A nanobody against the PhoU protein of a Clostridia bacterium: notes on successive variants

The surface covered by this binder is mostly helical and strongly acidic. Carboxylates line the helices, with small greasy patches between them and a lysine and a histidine to one side. A short loop, also acidic but with two hydrophobic side chains, completes the site. The target is the phosphate-specific transport system accessory protein PhoU from a Clostridia bacterium, a protein family associated with the control of phosphate uptake. The binder is a nanobody of 113 residues. All structures here are models, and every statement about better or worse binding comes from a computed score of the interface, not from an experiment.

Target sequence: MELSRADARRMGGAYHVLSDIERVGDHAQNIAEYAQRCRTGTVVFSQEAIAELQQLTALVDEILDLSFSYYMKEIDLDLAAIEEKEEHIDELVAQFSANHVTRLNDNRCNAESGLIFSEILTDLERVADHAFNIAQAARNHR

Starting nanobody sequence: DVQLVESGGGLVQPGGSLRLSCAASESIDGSFYMAWYRQGPGEQRELVAVIDDGPDSGYADSVKGRFTISRDNAKNMVYLLMSNLRPEDTAVYYCNRFFSQPWGQGTQVTVSS

Predicted structure:
């Protein structure tokens, strides 16, 4: 196998953002563990909470892919556009946290599942933050 | 589940133009980017252009200045206007929500004399 010039640049750029990539991996591992507990029935969420997590996960997947595409110079998108996505994710995390508190106060979610929901929100917010950091590092890689 | 159908491909001479269309079965959440991709013979699928629900767009270097992505939310349509086409642009073109699945059948663009 031989490396192209583009592959060599990707490897060099990855060196500069390794801590962000590692932290994304750590959060993804936490989220995968929680998903397994949902599949085994240990954790139970309302349909509203599931819809919230599905929406947020889709947006976090998007910002990861946008940030990686920006980092790899696959698209010439303004960094400010990626930052807007990160800000939108932060707004949704705040909104879903507030909805979560309402559900707990209304006894629509048990305390154990509620803690897991909050931890998933935190992990997703952190992934989005690291995604933006990766994109930002590519701008500075100039 | 939103269904996306690409159309508008065809055979065109170098230097020619085509407009590709992407019809969505229902309104697409404006929070997400829409994208055009392409896959040439024996190549990996590659990103061509992205657009949000406003005027913000991004392009691959290979098509910048020649291709324009646009979106008509009232019609649930995404377009790719391709100008000054080159033989290297020969590919099956796909529309989708950015990095989403599943992929449609695409529309073939062939640039040849």
């Amino acid at each position: 196998m031989e490396l192209s010039r583009a592959d060599a640049r990707r490897m060099g750029g990855a060196y500069h953002v390794l801590s962000d990539i590692e932290r994304v991996g750590d959060h993804a591992q936490n989220i995968a563990e929680y998903a397994q507990r949902c599949r085994t029935g240990t954790v139970v969420f309302s349909q509203e909470a599931i819809a919230e997590l599905q929406q947020l996960t889709a947006l976090v997947d998007e910002i990861l892919d946008l940030s990686f595409s920006y980092y790899m110079k696959e698209i010439d998108l303004d960094l400010a556009a990626i930052e807007e996505k990160e800000e939108h994710i932060d707004e949704l995390v705040a909104q879903f946290s507030a909805n979560h508190v309402t559900r707990l106060n209304d006894n629509r979610c048990n305390a154990e599942s509620g803690l897991i929901f909050s931890e998933i929100l935190t992990d997703l917010e952190r992934v989005a933050d690291h995604a933006f950091n990766i994109a930002q590092a590519a701008r500075n890689h100039r | 589940d939103v269904q996306l159908v690409e159309s508008g491909g065809g055979l065109v001479q170098p230097g020619g133009s085509l407009r590709l269309s992407c019809a969505a079965s229902e309104s697409i959440d404006g929070s997400f980017y829409m994208a055009w991709y392409r896959q040439g013979p024996g190549e990996q699928r590659e990103l061509v252009a992205v657009i949000d629900d406003g005027p913000d767009s991004g392009y691959a270097d290979s098509v910048k200045g020649r291709f324009t992505i646009s979106r008509d939310n009232a019609k649930n349509m995404v377009y790719l206007l391709m100008s000054n086409l080159r033989p290297e642009d020969t590919a099956v073109y796909y529309c989708n929500r950015f990095f989403s699945q599943p992929w449609g059948q695409g529309t073939q663009v062939t640039v040849s004399s």

Numbering runs sequentially along each chain, so it may differ from antibody schemes. In the starting model, the binder's CDR1 lay on the helices: the backbone of Ser31 hydrogen-bonded to target Lys85, Phe32 packed against Ala58, Leu59 and Glu62, and Tyr33 reached Leu66, Leu77 and Lys85 while its backbone bonded to Glu62. In CDR3, Phe98 sat on Asp65 and Leu66, and Phe99 on Asp65. In and beside CDR2, Tyr59 paired with the loop at Asp76 through its backbone, and Lys64 formed a salt bridge with the same aspartate. Binder Asp52 and Asp56 both lay near target Glu84, a like-charge arrangement. Each variant below was built on the running best, which at first was this design.

The first variant was S57T/F98Y. Ser57, in CDR2, made only light contact with Asp76 and Leu77, while Phe98 packed on Asp65 and Leu66. Against the running best, S57T/F98Y likely lost on binding, by a wide margin, and was dropped. The model gave no reliable placement for either new residue. The hydroxyl that tyrosine adds may have suited the greasy contact with Leu66 poorly, but the two changes were not separated.

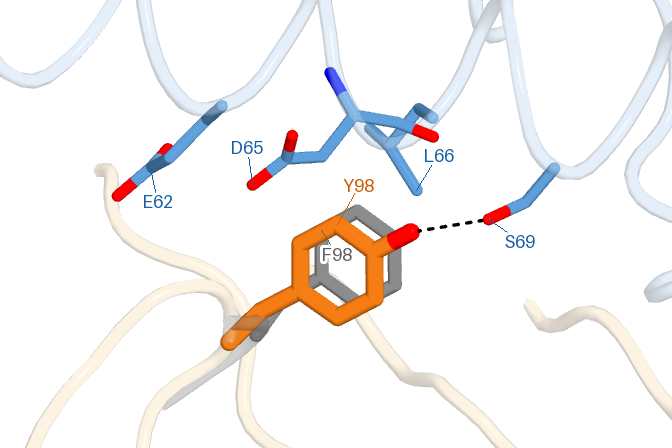
Close-up of F98Y, with the old side chain in gray, the new one in orange and target residues Glu62, Asp65, Leu66 and Ser69 in blue. Only one of the repeated predictions is pictured each time, with dashes for its possible hydrogen bonds; only those that persist from model to model count as bonds in the text.

Next came S31V, a single change in CDR1 at the residue whose backbone bonded to Lys85. It was expected to weaken the complex with the target, and severely, so the running best stood. No trustworthy contacts could be read for Val31. A likely reason is polarity: valine put a greasy side chain where serine had offered a polar one beside a charged lysine.

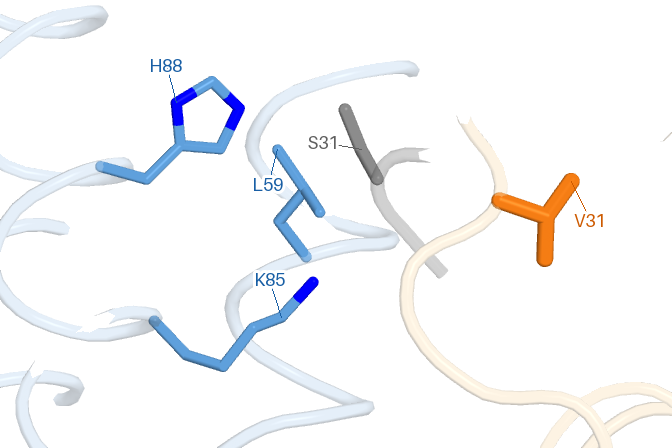
Close-up of S31V, laid onto the earlier design's pose, with target residues Leu59, Lys85 and His88.

F32I/S57P/F99Y changed three loops at once. Phe32 had packed on Ala58, Leu59 and Glu62, Ser57 had grazed the Asp76 and Leu77 loop, and Phe99 had rested on Asp65. When introduced into this binder, the trio was predicted to impair binding to the target badly, and it was set aside. None of the three could be placed with confidence. Isoleucine lacks the flat aromatic ring of phenylalanine, which may have mattered, but the blame cannot be divided.

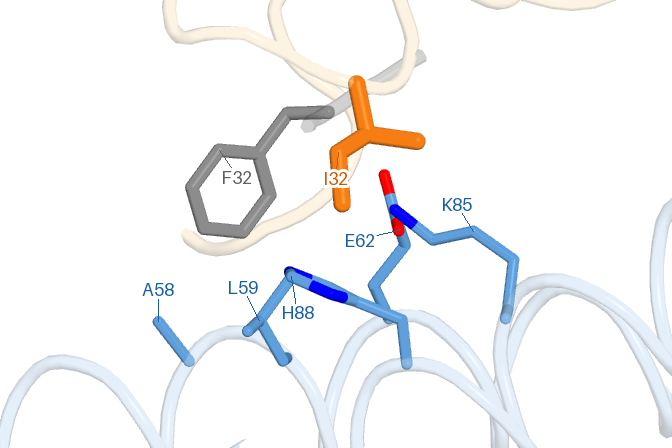
Close-up of F32I, laid onto the earlier design's pose, with target residues Ala58, Leu59, Glu62, Lys85 and His88.

F99A then trimmed the second CDR3 phenylalanine, the one packed on Asp65, down to a methyl group. It would seem that F99A left predicted affinity for the target higher, and the variant became the running best. Ala99 still packed on Asp65. A large aromatic ring probably gained little beside a carboxylate, so a smaller residue could serve there.

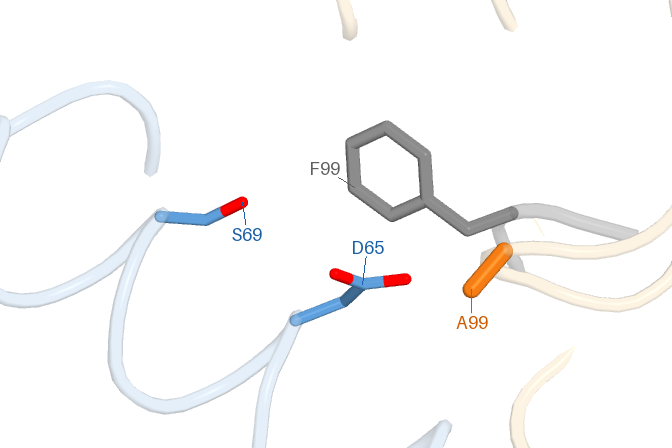
Close-up of F99A, with target residues Asp65 and Ser69.

S31D/Y59W returned to the residue beside Lys85 and also changed Tyr59, whose backbone made two hydrogen bonds with Asp76. With S31D/Y59W, the modelled complex seemed far more loosely bound, and the change was not kept. Neither new residue had a dependable position. An aspartate near a lysine might have been expected to help, so simple charge does not explain the result, and the two changes remain entangled.

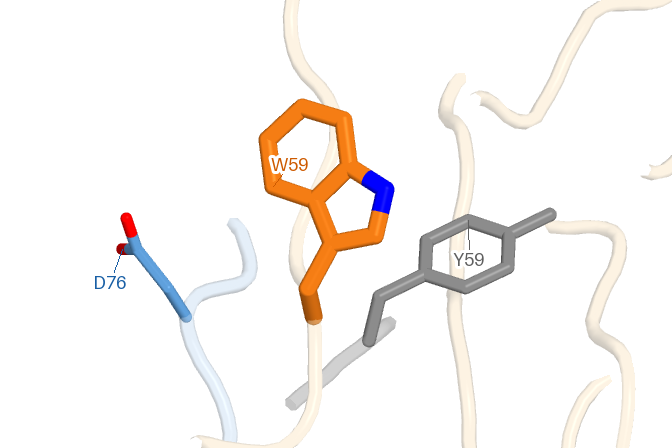
Close-up of Y59W, with target residue Asp76.

S57A tested Ser57 alone. In the running best this residue only brushed Leu77. The predicted binding outcome for S57A, with the running best as the point of comparison, was a wash, and the serine was retained. Ala57 brushed Leu77 just as lightly. The hydroxyl was evidently contributing little that the model could register.

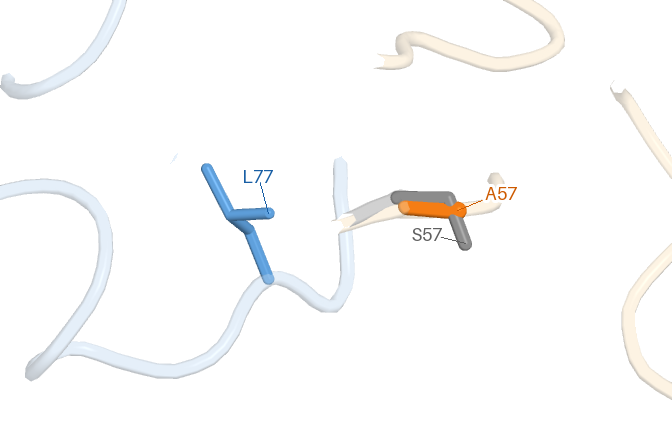
Close-up of S57A, with target residue Leu77.

S57E/G58A/F98G altered two neighbors in CDR2, both in slight contact with the target loop, and removed the Phe98 side chain from Asp65 and Leu66. Against the running best, S57E/G58A/F98G likely lost on binding, again by a wide margin, and was rejected. No contacts could be assigned with confidence. Glycine has no side chain with which to cover Leu66, and a glutamate near Asp76 would add like charge; either could have contributed.

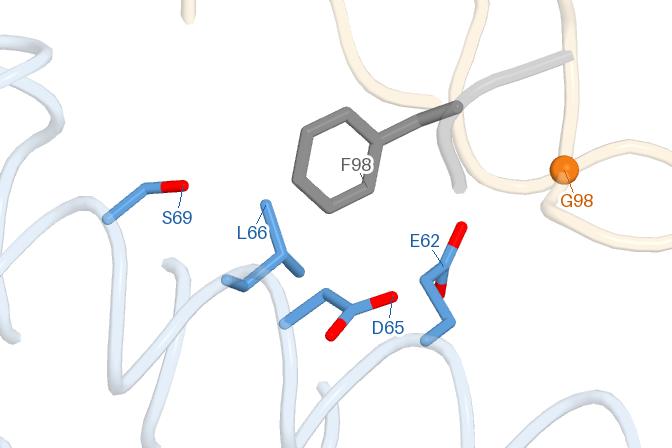
Close-up of F98G, laid onto the earlier design's pose, with target residues Glu62, Asp65, Leu66 and Ser69.

F98I changed the same CDR3 position by itself, replacing the ring on Asp65 and Leu66 with a branched aliphatic chain. It was expected to weaken the complex with the target greatly, and Phe98 stayed. Ile98 had no reliable pose. Isoleucine is hydrophobic, so loss of greasy character cannot be the reason; its different shape may be.

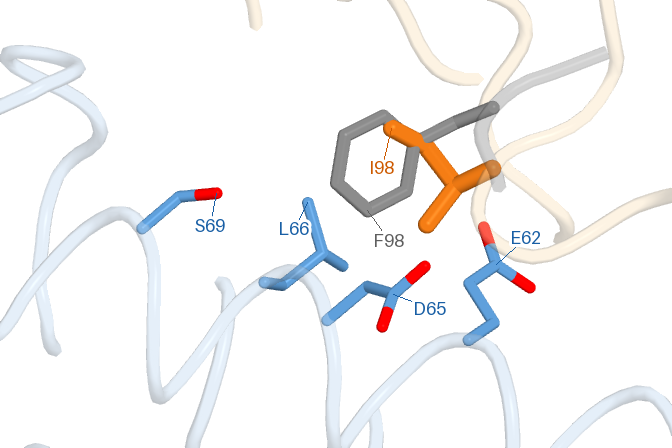
Close-up of F98I, with target residues Glu62, Asp65, Leu66 and Ser69.

Y59N was a single change at the CDR2 residue bonded to Asp76. When introduced into this binder, Y59N was predicted to have no real effect on binding to the target, and the tyrosine was kept. Asn59 preserved both backbone hydrogen bonds to Asp76. Since the backbone does the work here, the side chain appeared replaceable, at least by asparagine.

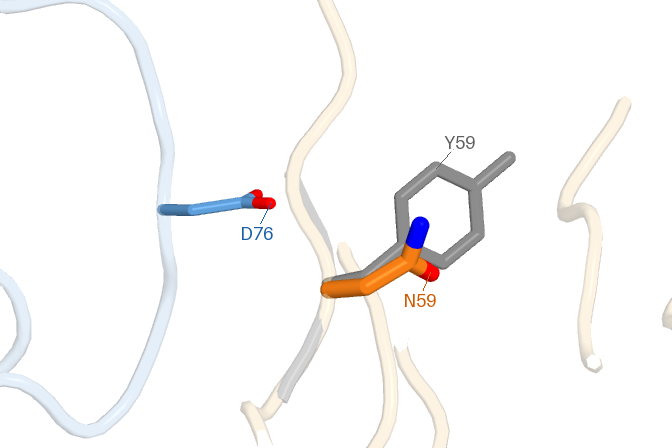
Close-up of Y59N, with target residue Asp76.

Y33F/F98V paired CDR1 with CDR3. Tyr33 had packed on Glu62, Leu66, Leu77 and Lys85, with its backbone bonded to Glu62; Phe98 had covered Asp65 and Leu66. It would seem that Y33F/F98V left predicted affinity for the target higher, and it became the running best. Phe33 kept all of the tyrosine's contacts, Val98 touched Glu62 as well as Asp65 and Leu66, and Val50 and Ala99 gained contacts with Leu77 and Asp61. The smaller valine may have let the loops settle closer, though the pair was never split.

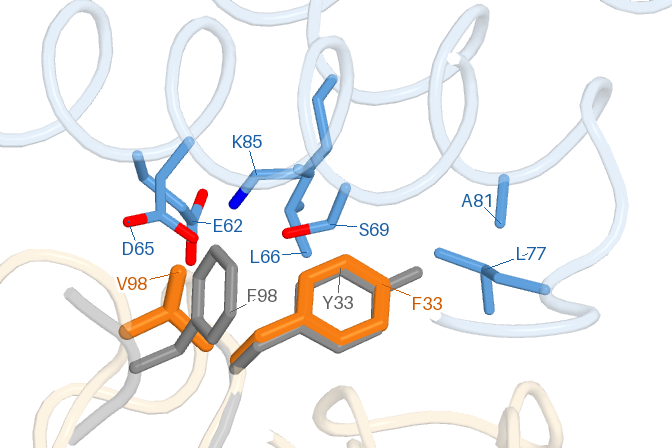
Close-up of Y33F and F98V, with target residues Glu62, Asp65, Leu66, Ser69, Leu77, Ala81 and Lys85.

A99F put the phenylalanine back at position 99, where Ala99 now packed on Asp61 and Asp65. With A99F, the predicted complex seemed more loosely bound, and alanine remained. Phe99 touched the same two aspartates, but Ser31 lost its bond to Lys85, and Phe32 moved off Ala58 toward Lys85 and His88, gaining a backbone bond to Glu62. The bulky ring probably disturbed CDR1.

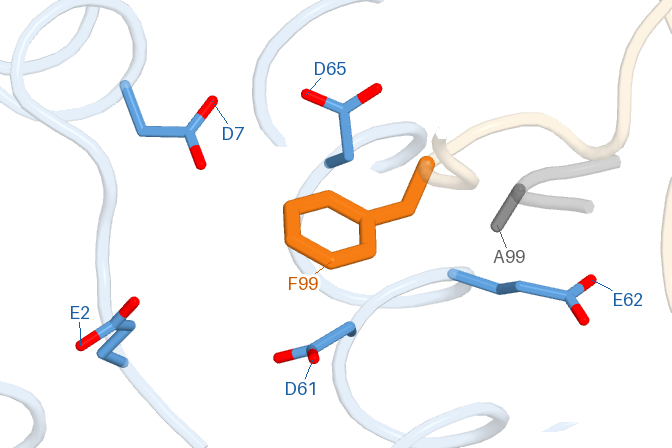
Close-up of A99F, with target residues Glu2, Asp7, Asp61, Glu62 and Asp65.

V50I/G58D/R97K came next. Val50, in CDR2, packed on Ile75 and Leu77; Gly58 lightly met Asp76 and Leu77; Arg97, in CDR3, just reached Ala58. The predicted binding outcome for V50I/G58D/R97K, with the running best as the point of comparison, was a heavy loss, so none was adopted. No new contact was dependable. An aspartate at 58 would face the acidic loop, a plausible source of repulsion, but the other changes were not excluded.

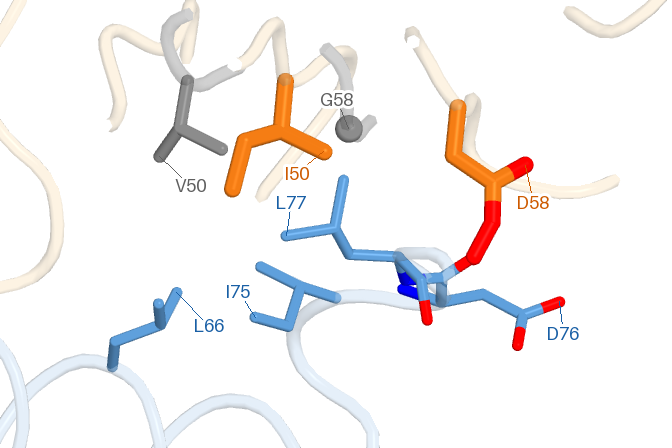
Close-up of G58D and V50I, with target residues Leu66, Ile75, Asp76 and Leu77.

S31A/G58V/A99V touched the backbone-bonded serine, the glycine near Asp76 and Leu77, and the alanine on Asp61 and Asp65. Against the running best, S31A/G58V/A99V likely lost on binding, and heavily. The running best was unchanged. With no confident placement, the cause is open; all three changes removed polarity or added bulk, and either could have hurt.

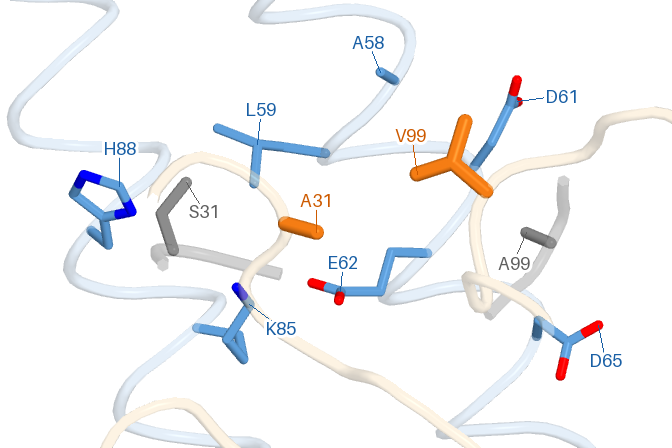
Close-up of A99V and S31A, laid onto the earlier design's pose, with target residues Ala58, Leu59, Asp61, Glu62, Asp65, Lys85 and His88.

F32M/D56I/G58A changed Phe32, packed on Ala58, Leu59 and Glu62, together with Asp56, which packed on Ala81 close to Glu84, and Gly58. It was expected to weaken the complex with the target drastically, and was discarded. The model again offered no firm contacts. Although D56I removed a like charge near Glu84, it also put a greasy side chain beside an acid, which may have cancelled any relief.

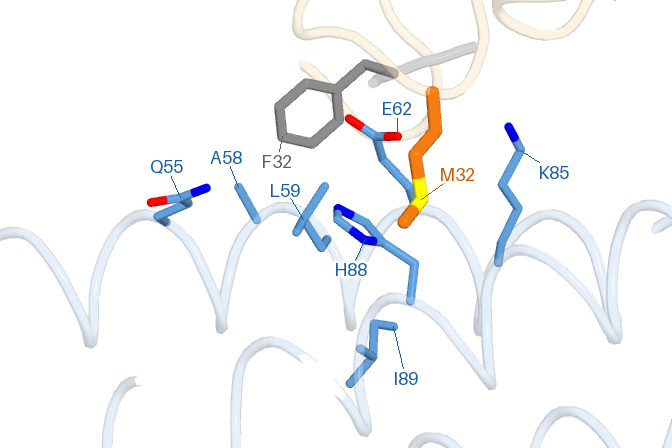
Close-up of F32M, with target residues Gln55, Ala58, Leu59, Glu62, Lys85, His88 and Ile89.

S31N/G54D/D56N revised CDR1 and CDR2 together. Ser31 held Lys85 through its backbone, Gly54 had no steady contact, and Asp56 packed on Ala81 near Glu84. When introduced into this binder, S31N/G54D/D56N was predicted to improve binding to the target, and it became the running best. Asn31 kept the bond to Lys85 and also packed on His88; Asn56 kept Ala81 without its charge, while Asp54 now sat near Glu84. The longer polar side chain at 31 may have helped, but no change was isolated.

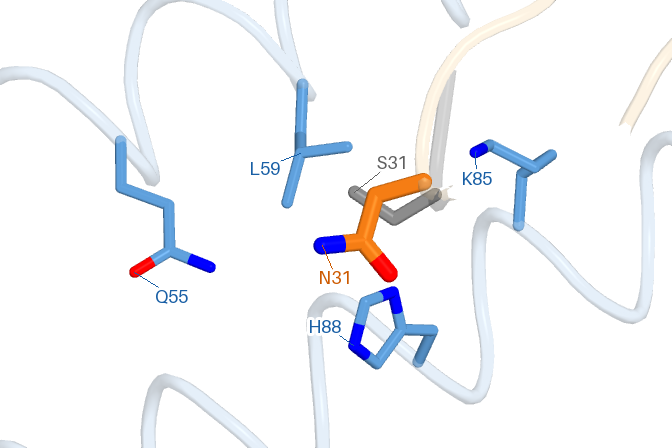
Close-up of S31N, with target residues Gln55, Leu59, Lys85 and His88.

N31T/F32M/D54T altered Asn31, with its Lys85 bond and His88 contact, Phe32 on Ala58, Leu59 and Glu62, and Asp54 near Glu84. It would seem that N31T/F32M/D54T left predicted affinity for the target lower, and it was not carried forward. Met32 matched the old contacts, Thr54 eased the like charge, and Asn56 gained a hydrogen bond to Glu84. Against those, Thr31 lost His88, perhaps because it is shorter; the contacts do not fully account for the drop.

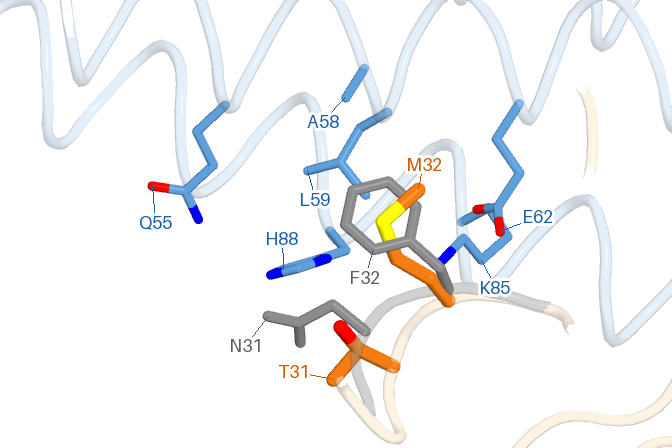
Close-up of F32M and N31T, with target residues Gln55, Ala58, Leu59, Glu62, Lys85 and His88.

F32L/Y59Q changed Phe32, on the same three helix residues, and Tyr59, bonded to Asp76 through its backbone. With F32L/Y59Q, the predicted complex seemed more loosely bound, and the running best held. Gln59 kept both bonds, and Asp52 and Asn56 gained polar contacts with Lys85 and Glu84. Leu32, however, touched only Leu59, so its smaller, non-aromatic side chain is the likelier weakness.

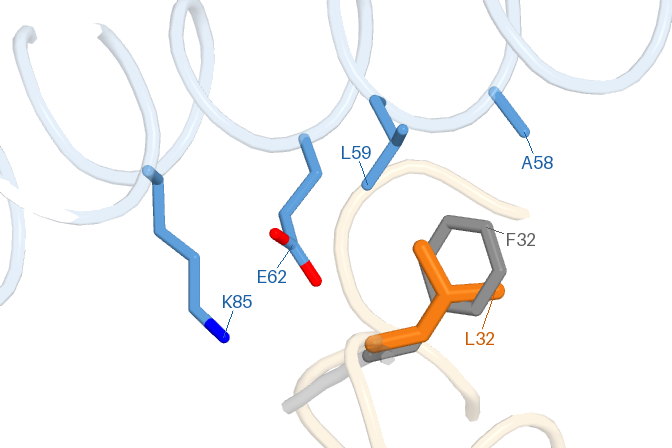
Close-up of F32L, with target residues Ala58, Leu59, Glu62 and Lys85.

The best design overall was therefore S31N/G54D/D56N, built on F99A and Y33F/F98V. It carries six changes from the starting nanobody and was predicted to bind far better than it.

Final nanobody sequence: DVQLVESGGGLVQPGGSLRLSCAASESIDGNFFMAWYRQGPGEQRELVAVIDDDPNSGYADSVKGRFTISRDNAKNMVYLLMSNLRPEDTAVYYCNRVASQPWGQGTQVTVSS

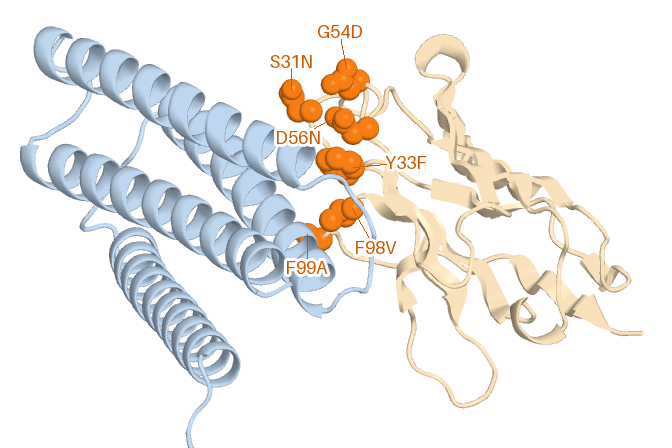
The whole final complex, with the target in pale blue, the binder in pale orange and the side chains that differ from the start as orange spheres.

Taken together, the predictions favor a binder that lays a mixed greasy and polar CDR1 along the helices. Position 32 wants phenylalanine over Ala58, Leu59 and Glu62: isoleucine, methionine and leucine all appeared in losing variants, though always with other changes. Position 33 accepts phenylalanine against Leu66 and Leu77. Position 31, beside Lys85 and His88, seems to want a modest polar side chain, with asparagine in the best design and serine workable; valine alone lost heavily, and alanine, aspartate and threonine lost in company.

In CDR3, position 99 should stay small next to Asp61 and Asp65. Alanine gained alone, and restoring phenylalanine cost binding. Position 98 needs a hydrophobic side chain of the right shape over Leu66. Valine succeeded alongside Phe33, whereas isoleucine failed alone beside Tyr33, so the two positions may depend on each other.

Around the acidic loop, the backbone at position 59 matters more than its side chain, and Lys64 supplies a fitting positive charge to Asp76. Position 57 tolerates alanine. Position 58 is best left as glycine, since every variant that changed it lost badly, though never by that change alone. Near Glu84, neutral asparagine at 56 looks suitable, while the benefit of aspartate at 54 is unproven. The main things to avoid are bulk at 99, a greasy residue at 31 and needless negative charge facing the target's own acids.